# Redesigning a minibinder against a DUF2314 domain protein

Our target is a DUF2314 domain-containing protein from Cellvibrionales, and the sequence shown may be one domain of it. Structures and binding effects here are all computed, not measured, and could be wrong.

Target sequence: MWDDPVLTNIEEHFWENRNGEVEQQKNPETFDIPSKEIRINLKRGQAAKLAFDIQTQDEDGSVQVSGERMWVIVLKKTKGHFLGILDNEPGCIEPGSGYLETGCKLWFKPEHVIGIDNPPMDYLTSSYPNEFST

We start from a 94-residue minibinder, a small helical protein with a long C-terminal loop.

Starting binder: MEESEYERFRREFLEKREKVRELLKNNPEYRKFFRVLRKALREARSPEEIEERVRKIAKKFGVPEEDVEVFIDYAFFLAEPFYPYAESFEDRYR

Here is the predicted structure of the unmutated complex.
Amino acid sequence: MWDDPVLTNIEEHFWENRNGEVEQQKNPETFDIPSKEIRINLKRGQAAKLAFDIQTQDEDGSVQVSGERMWVIVLKKTKGHFLGILDNEPGCIEPGSGYLETGCKLWFKPEHVIGIDNPPMDYLTSSYPNEFST
Amino acid sequence: MEESEYERFRREFLEKREKVRELLKNNPEYRKFFRVLRKALREARSPEEIEERVRKIAKKFGVPEEDVEVFIDYAFFLAEPFYPYAESFEDRYR
């Protein structure tokens, strides 16, 4: 069975990741991202900060798009894409709505990465034991 | 076997998330309050500002104090990541 990376788009999936390279070009004095070399070379167990645009709908039918910057732990890289697991709870989504929540898996590309961190192995194994084991 | 600090924080978060889910299911009128609350969280500059904003909004919507405490706890859990990644409080909702 093969993994085919699938990026989301807001029309079909109600959320997508912003292109951080584009955002840096727009705001070069105030918006810095890791170098392309660093972003391309992310490894399993590192965390990537991504900018999410999330669409929600109010009871009156009005549509909102909200930005959230959240952390995704890298699981693997294939075909120029990273598979990761979301390690934040979206604040703009009502709990239980189901389309984006802590622990879900998602695909992203190096251009989506706006920050990098390195959580310790004991955090990874305790939080996601099905993905990280000792 | 003793629970790690990370496991305890995650378990407490999931418990509060479930309480919020139940409150919203059982009290549909709270959904407007919760929407206003989530917007206010995007504007908060500090953790103490979160509690102040939640209490102020809850008073306007007539949310009972016992339920307000659940929403405050959840709001704090939303603002704090499970791991303390290098980010500022204000950066999260941009």

The target site mixes charge with greasy and aromatic surface. Its strands offer Lys49, Arg69 and Trp71; its loops offer acidic Asp87, Glu89 and Glu94 beside Pro95, plus Pro119 and Pro120; a helix adds Tyr123 and Ser126. In the starting model, binder helices 1 and 2 cover the acidic loops, while the C-terminal loop lays Phe82, Tyr83 and Tyr85 over the aromatic and proline-rich part. Each mutant below is built on the best design so far.

## Arg31Lys, Phe82Lys and Arg92Tyr

This mutant changes one residue in helix 2 and two in the C-terminal loop. It is predicted to weaken binding severely, so the starting design stays. Before the change, Arg31 pairs with target Glu94, Phe82 sits against Asp87, Asn88, Thr102 and Tyr123, and Arg92 forms a salt bridge with Glu68. Afterwards the model finds no reliable placement, so new contacts cannot be read. One likely factor is Arg92Tyr, which removes the positive charge facing Glu68, but the mutations are not separated.

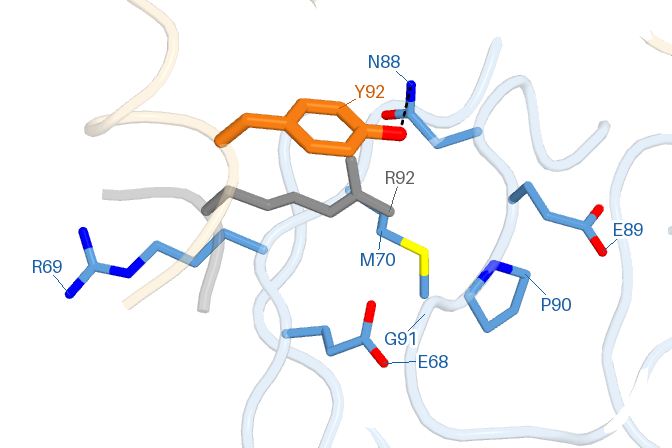
Arg92Tyr beside target residues Glu68, Arg69 and Glu89, with the old side chain in gray, the new one in orange and the target in blue. Each close-up shows one of several predicted models, with close polar atoms joined by dashes; only those that persist from model to model count as bonds in the text.

## Tyr6Phe, Arg17Asp and Arg38Gln

Here two mutations fall in helix 1 and one in helix 2. The mutant underperforms in silico by a wide margin, and the best design so far is unchanged. In that design Tyr6 rests on target Tyr123, Arg17 pairs with Glu89 and touches Pro95, and Arg38 sits on Cys92. Again the mutant has no trustworthy pose. Arg17Asp probably hurts, since it sets a negative charge near acidic Glu89, though the other two changes could contribute.

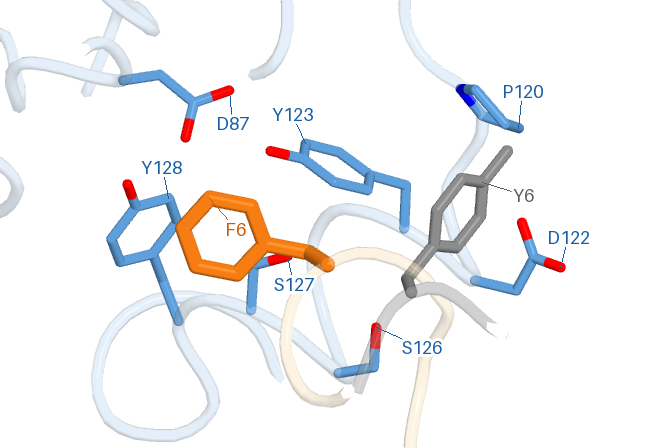
Tyr6Phe, laid onto the earlier design's pose, near target residues Tyr123, Ser126 and Ser127.

## Arg21Ile, Ala86Glu and Glu87Ile

Now one mutation in helix 1 joins two neighbors in the C-terminal loop. This mutant is predicted to strengthen binding, and all three mutations are carried forward. Arg21 touches only target Gly96; Ile21 reaches Pro95 as well. Ala86 gives up its backbone hydrogen bond to Asp117, and Glu86 makes only slight contact there. Glu87 loses its hydrogen bond to Trp71, while Ile87 settles on Arg69. A nonpolar side chain beside Pro95 is a plausible benefit, but the gain belongs to the group.

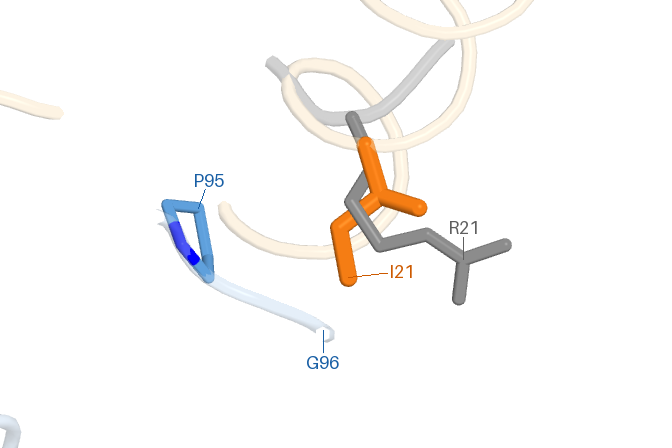
Arg21Ile beside target residues Pro95 and Gly96.

## Val36Ala, Leu78Lys and Phe82Ala

These mutations sit in helix 2, helix 4 and the C-terminal loop. The combination is predicted to destabilize the complex, so it is set aside. Ala36 still touches target Glu59, as Val36 does. Lys78, however, loses Leu78's hold on Glu89 and Gly91, and Ala82 loses Phe82's whole contact patch around Asp87 and Tyr123. The likely cost is lost nonpolar bulk at 78, 82 or both.

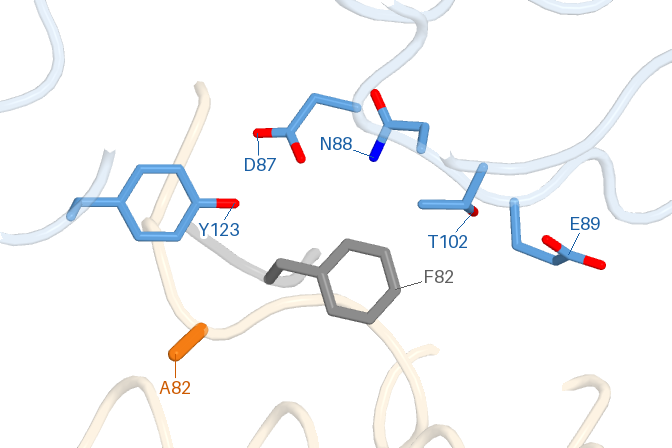
Phe82Ala near target residues Asp87, Asn88, Thr102 and Tyr123.

## Glu7Lys, Leu78Ala and Tyr83Trp

This time helix 1, helix 4 and the loop each change once. Predicted binding is about the same, and the best design so far is kept. Lys7 drops Glu7's contact with target Ser126. Ala78 keeps Glu89 but leaves Gly91. Trp83 holds Tyr83's contacts with Pro119, Pro120 and Tyr123 and adds Asp117. Position 83 seems to accept another large aromatic, perhaps offsetting small losses elsewhere.

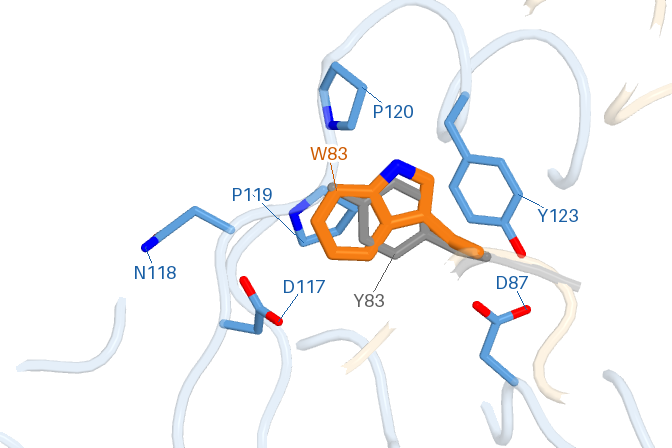
Tyr83Trp against target residues Asp117, Pro119, Pro120 and Tyr123.

## Arg17Lys and Lys32Arg

Both mutations swap one positively charged residue for another, in helix 1 and helix 2. The mutant outperforms the best design so far in silico and replaces it. Lys17 keeps everything Arg17 has: salt bridges with target Glu89 and Glu101, and packing on Glu89 and Pro95. Arg32 touches Glu59 more lightly than Lys32 does. The contacts therefore don't explain the improvement; they show only that the positive charge at 17 is preserved.

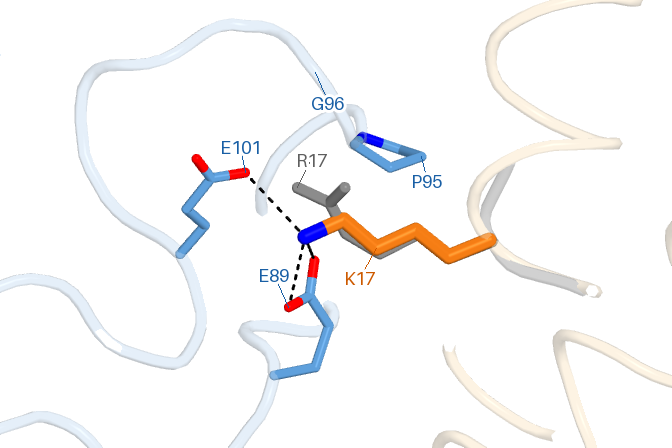
Arg17Lys among target residues Glu89, Pro95 and Glu101.

## Glu7Asp, Arg32Met and Tyr74Trp

The changes here are in helices 1, 2 and 4. This mutant is predicted to bind about as well as the best design so far, which remains in place. Asp7 hydrogen-bonds to target Ser126, where Glu7 only packs. Met32 makes a firmer contact with Glu59 than Arg32, yet Trp74 largely gives up Tyr74's contact with Pro95. Elsewhere, Leu24 and Phe34 lose contact with Glu94. These small gains and losses may simply cancel.

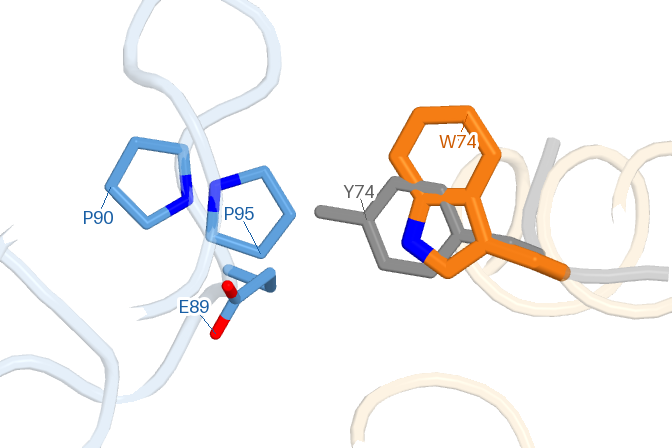
Tyr74Trp near target residues Glu89, Pro90 and Pro95.

## Glu7Gln and Tyr85His

One mutation is in helix 1, the other in the C-terminal loop. The pair is predicted to weaken binding and is not carried forward. Gln7 still packs on target Ser126. Tyr85 covers Ala47, Trp71, Asp87, Asp117 and Pro119; His85 loses its packing on Ala47 and Asp87, although it keeps a hydrogen bond to Asp87 and adds one to Asp117. Histidine's smaller ring probably covers this patch less well, and the extra hydrogen bond doesn't make up for it.

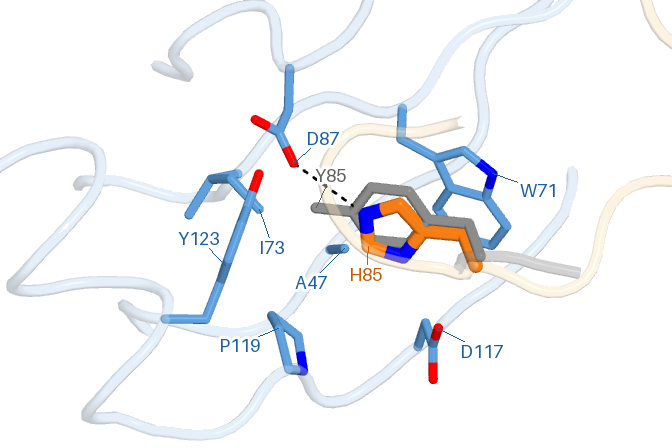
Tyr85His against target residues Ala47, Trp71, Asp87 and Asp117.

## Arg10Asn and Lys56Glu

Arg10 is in helix 1, at the interface; Lys56 is in helix 3, without steady target contact. The mutant is predicted to destabilize the complex, and the best design so far stays. Arg10 forms a salt bridge with target Asp87 and hydrogen bonds to Tyr123, Ser127 and Tyr128. Asn10 keeps only the one to Ser127. Losing a long, positively charged side chain opposite Asp87 is the likelier cause, though a contribution from Lys56Glu can't be excluded.

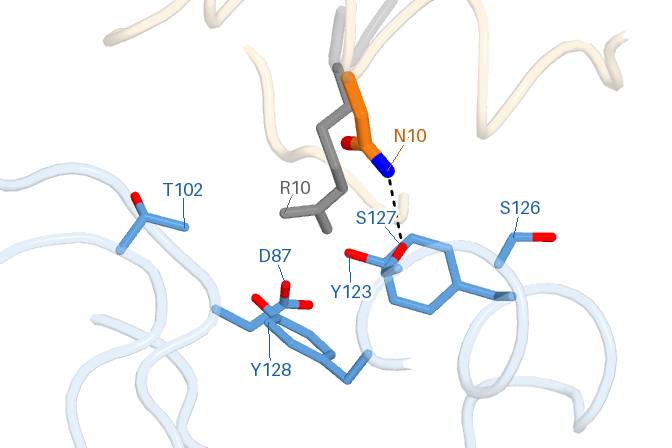
Arg10Asn near target residues Asp87, Tyr123, Ser127 and Tyr128.

## Asp67Lys, Pro81Arg and Tyr85His

Tyr85His returns, now with a helix 4 mutation and a second loop mutation. Predicted binding falls sharply, and the mutant is dropped. Position 67 has no steady target contact before or after. Arg81 packs on target Asn88, which Pro81 only grazes. His85, meanwhile, is left with a slight touch on Trp71. Losing most of Tyr85's aromatic contact is a likely part of the problem, but the three effects can't be divided.

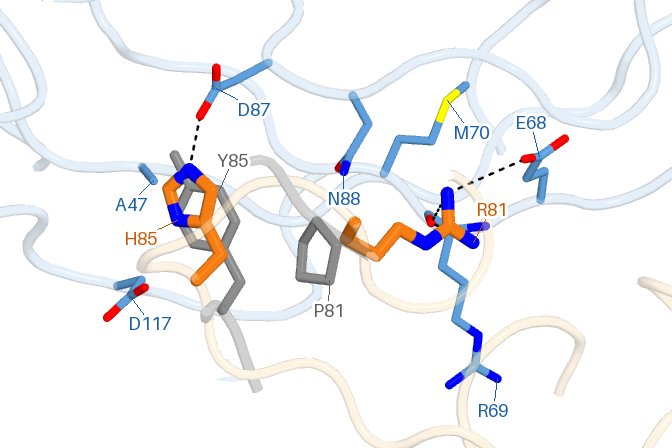
Tyr85His and Pro81Arg near target residues Ala47, Asn88 and Asp117.

## Glu51Asp, Pro81Arg and Tyr85His

The same two loop mutations now come with a conservative change in helix 3. Once more the mutant underperforms by a large margin, leaving the best design so far in place. Position 51 makes no steady contact either way, and Arg81 finds none. His85 does better than in the previous mutant, packing on target Trp71 and Asp117 and hydrogen-bonding to Asp87 and Asp117. Its contacts alone don't account for so large a loss; Pro81Arg is a suspect, not a proven cause.

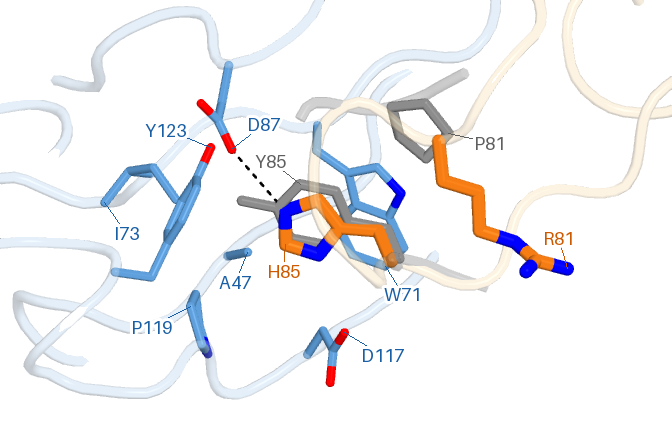
Tyr85His and Pro81Arg near target residues Trp71, Asp87, Asp117 and Pro119.

## Arg31Lys, Val36Ala and Tyr83Val

Two helix 2 mutations accompany one in the loop. Together they are predicted to weaken binding, so none is kept. Lys31 preserves the salt bridge with target Glu94. Ala36 barely reaches Glu59, and Val83 keeps Tyr123 but loses Pro119 and Pro120. Lys39 also loses its salt bridge with Asp58. Valine's smaller, non-aromatic side chain is a plausible weakness at 83, with the other losses adding to it.

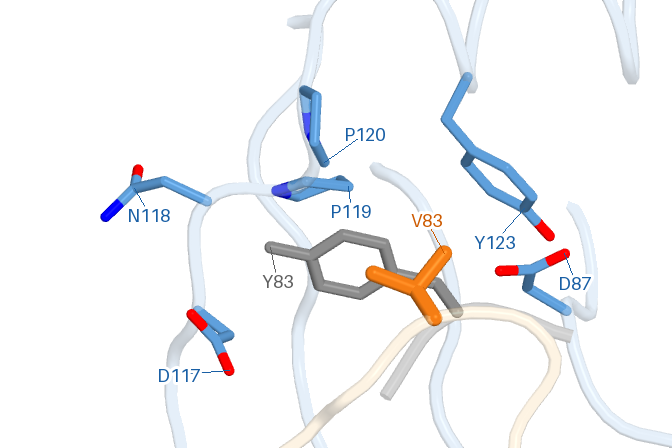
Tyr83Val near target residues Pro119, Pro120 and Tyr123.

## Tyr6Leu, Arg35Asn and Tyr85Val

Helix 1, helix 2 and the C-terminal loop each change here. The result is a large predicted loss of binding, and the best design so far holds. Leu6 still packs on target Tyr123. Asn35 loses Arg35's contact with Gln57 and its hydrogen bond to the backbone of Asp58. Val85 has no steady contact left. Valine is small and nonpolar, so it likely can't replace Tyr85's broad packing and hydrogen bond to Asp87, though Arg35Asn may share the blame.

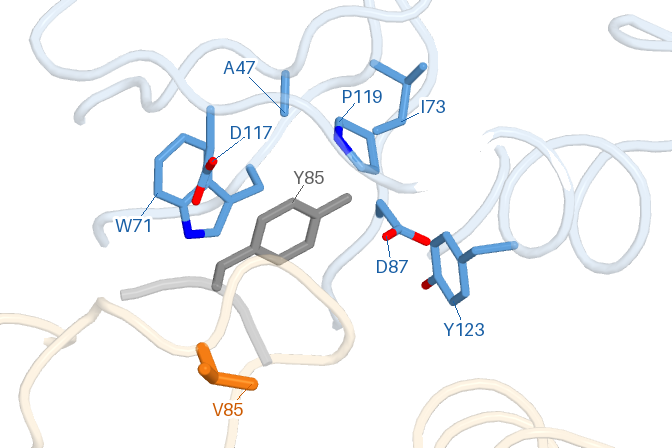
Tyr85Val near target residues Ala47, Trp71, Asp87 and Asp117.

## Leu24Lys, Phe34Met and Arg35Phe

This mutant alters the end of helix 1 and adjacent positions in helix 2. It is predicted to destabilize the complex strongly and goes no further. Leu24 and Phe34 normally lie against target Glu94, with Phe34 also on Pro95, while Arg35 serves Gln57 and Asp58. No dependable pose emerges for the mutant. Arg35Phe removes a charged, hydrogen-bonding side chain from a polar spot, which may matter, but nothing here isolates it.

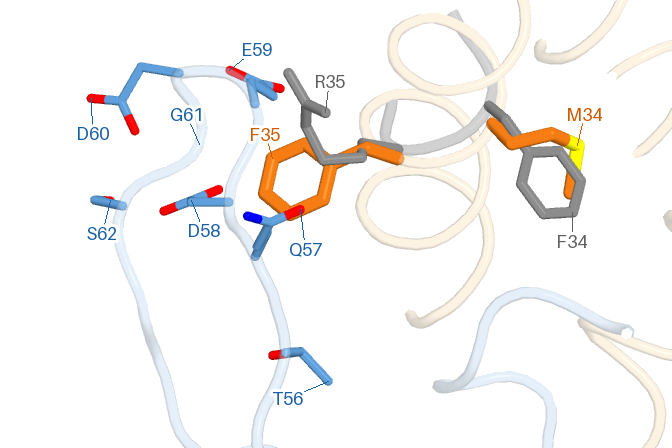
Arg35Phe and Phe34Met, laid onto the earlier design's pose, near target residues Gln57, Asp58 and Glu59.

## Tyr6Asn, Leu24His and Tyr93His

Two helix 1 mutations are paired with one near the C-terminus. In silico, the mutant falls far behind the best design so far. Asn6 still packs on target Tyr123, and His24 even gains a hydrogen bond to Glu94 and contact with Pro95. His93, by contrast, loses Tyr93's contacts with Glu68, Gly91 and Cys92. That loss of aromatic packing may outweigh the local gain at 24, but the trio leaves the cause open.

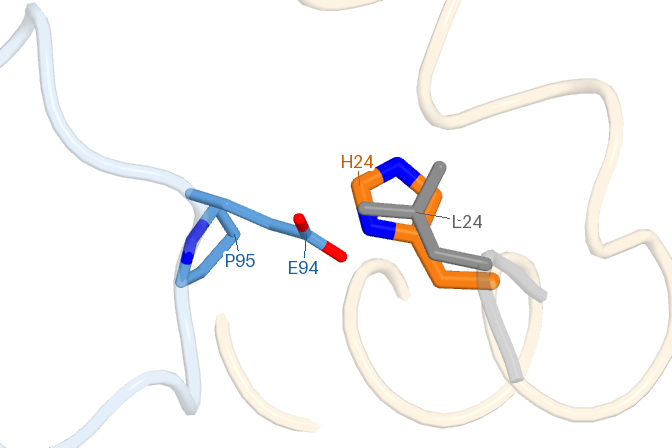
Leu24His beside target residues Glu94 and Pro95.

## Phe34Leu, Phe82Met and Tyr83Glu

One helix 2 aromatic and two loop aromatics are replaced together. Predicted binding drops heavily, and the best design so far survives. Leu34 only grazes target Pro95, and neither Met82 nor Glu83 keeps a steady contact. The binder also shifts on the target, and Arg10 loses its salt bridge with Asp87. Removing this much aromatic surface is a reasonable explanation, without assigning the damage to one position.

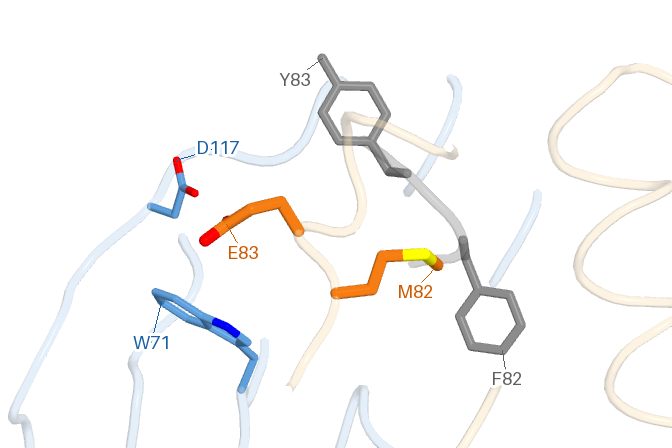
Phe82Met and Tyr83Glu near target residues Trp71 and Asp117, with the old binder laid onto the new pose.

## Lys39Arg and Glu86Arg

The last mutant changes helix 2 and the C-terminal loop. It is predicted to weaken binding, so neither mutation is adopted. Arg39 keeps Lys39's salt bridge with target Asp58. Arg86 packs on Asp117 and forms a backbone hydrogen bond to it, more than Glu86 manages. The contacts at these two positions don't explain the decline. Elsewhere, Arg35 loses its hydrogen bond to the backbone of Asp58, and Ile87 leaves Arg69.

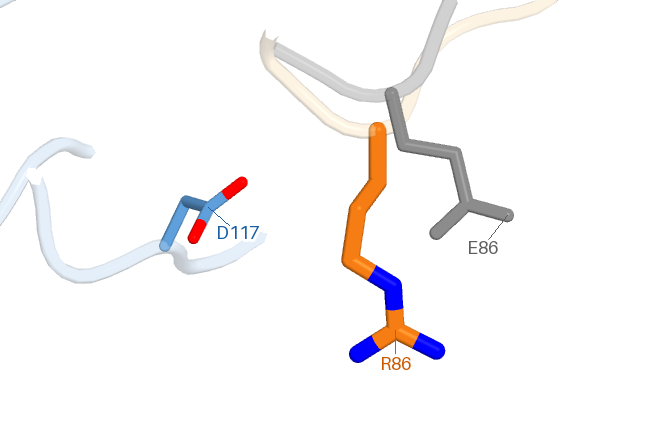
Glu86Arg beside target residue Asp117.

## The final design

The overall best design carries Arg17Lys, Arg21Ile, Lys32Arg, Ala86Glu and Glu87Ile. It is predicted to bind far better than the starting design, with a confidently modelled interface.

Final binder: MEESEYERFRREFLEKKEKVIELLKNNPEYRRFFRVLRKALREARSPEEIEERVRKIAKKFGVPEEDVEVFIDYAFFLAEPFYPYEISFEDRYR

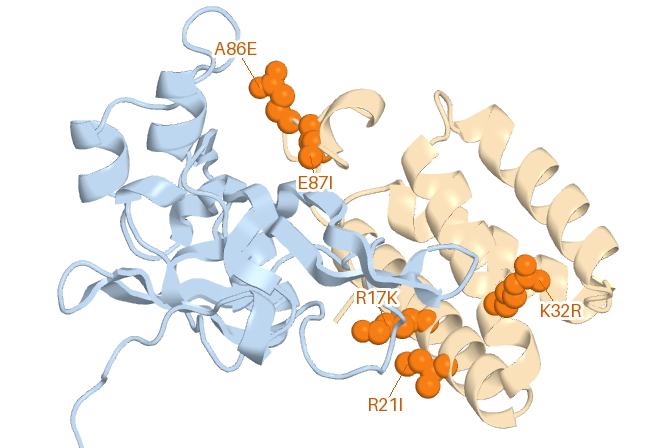
The whole final complex, with the target in pale blue, the binder in pale orange and the side chains that differ from the start as orange spheres.

## What this target wants from a binder

The predictions favor large aromatics in the C-terminal loop. Tyr85 has the most consistent support: every mutant with His or Val there does worse, though always alongside other mutations. At 83, Trp appears tolerable, while Val and Glu appear only in weaker mutants. Keep Phe82 too; Lys, Ala and Met all come with losses.

Acidic target residues call for positive charge. Favor Arg10 opposite Asp87, Lys17 near Glu89 and Glu101, and Arg92 opposite Glu68. Arg35 is also worth keeping near Gln57 and Asp58, since Asn and Phe both appear in much weaker mutants. Near Pro95, Ile21 and Phe34 suit a nonpolar surface, though neither has been tested alone.

Position 7 looks forgiving: Lys and Asp both occur in mutants that hold level. Avoid acidic residues at 17, small or charged replacements for the loop aromatics, and, more tentatively, Pro81Arg. Finally, don't judge a mutation by its new contacts alone: His24 and Arg86 both gain some, yet their mutants are predicted to bind less well.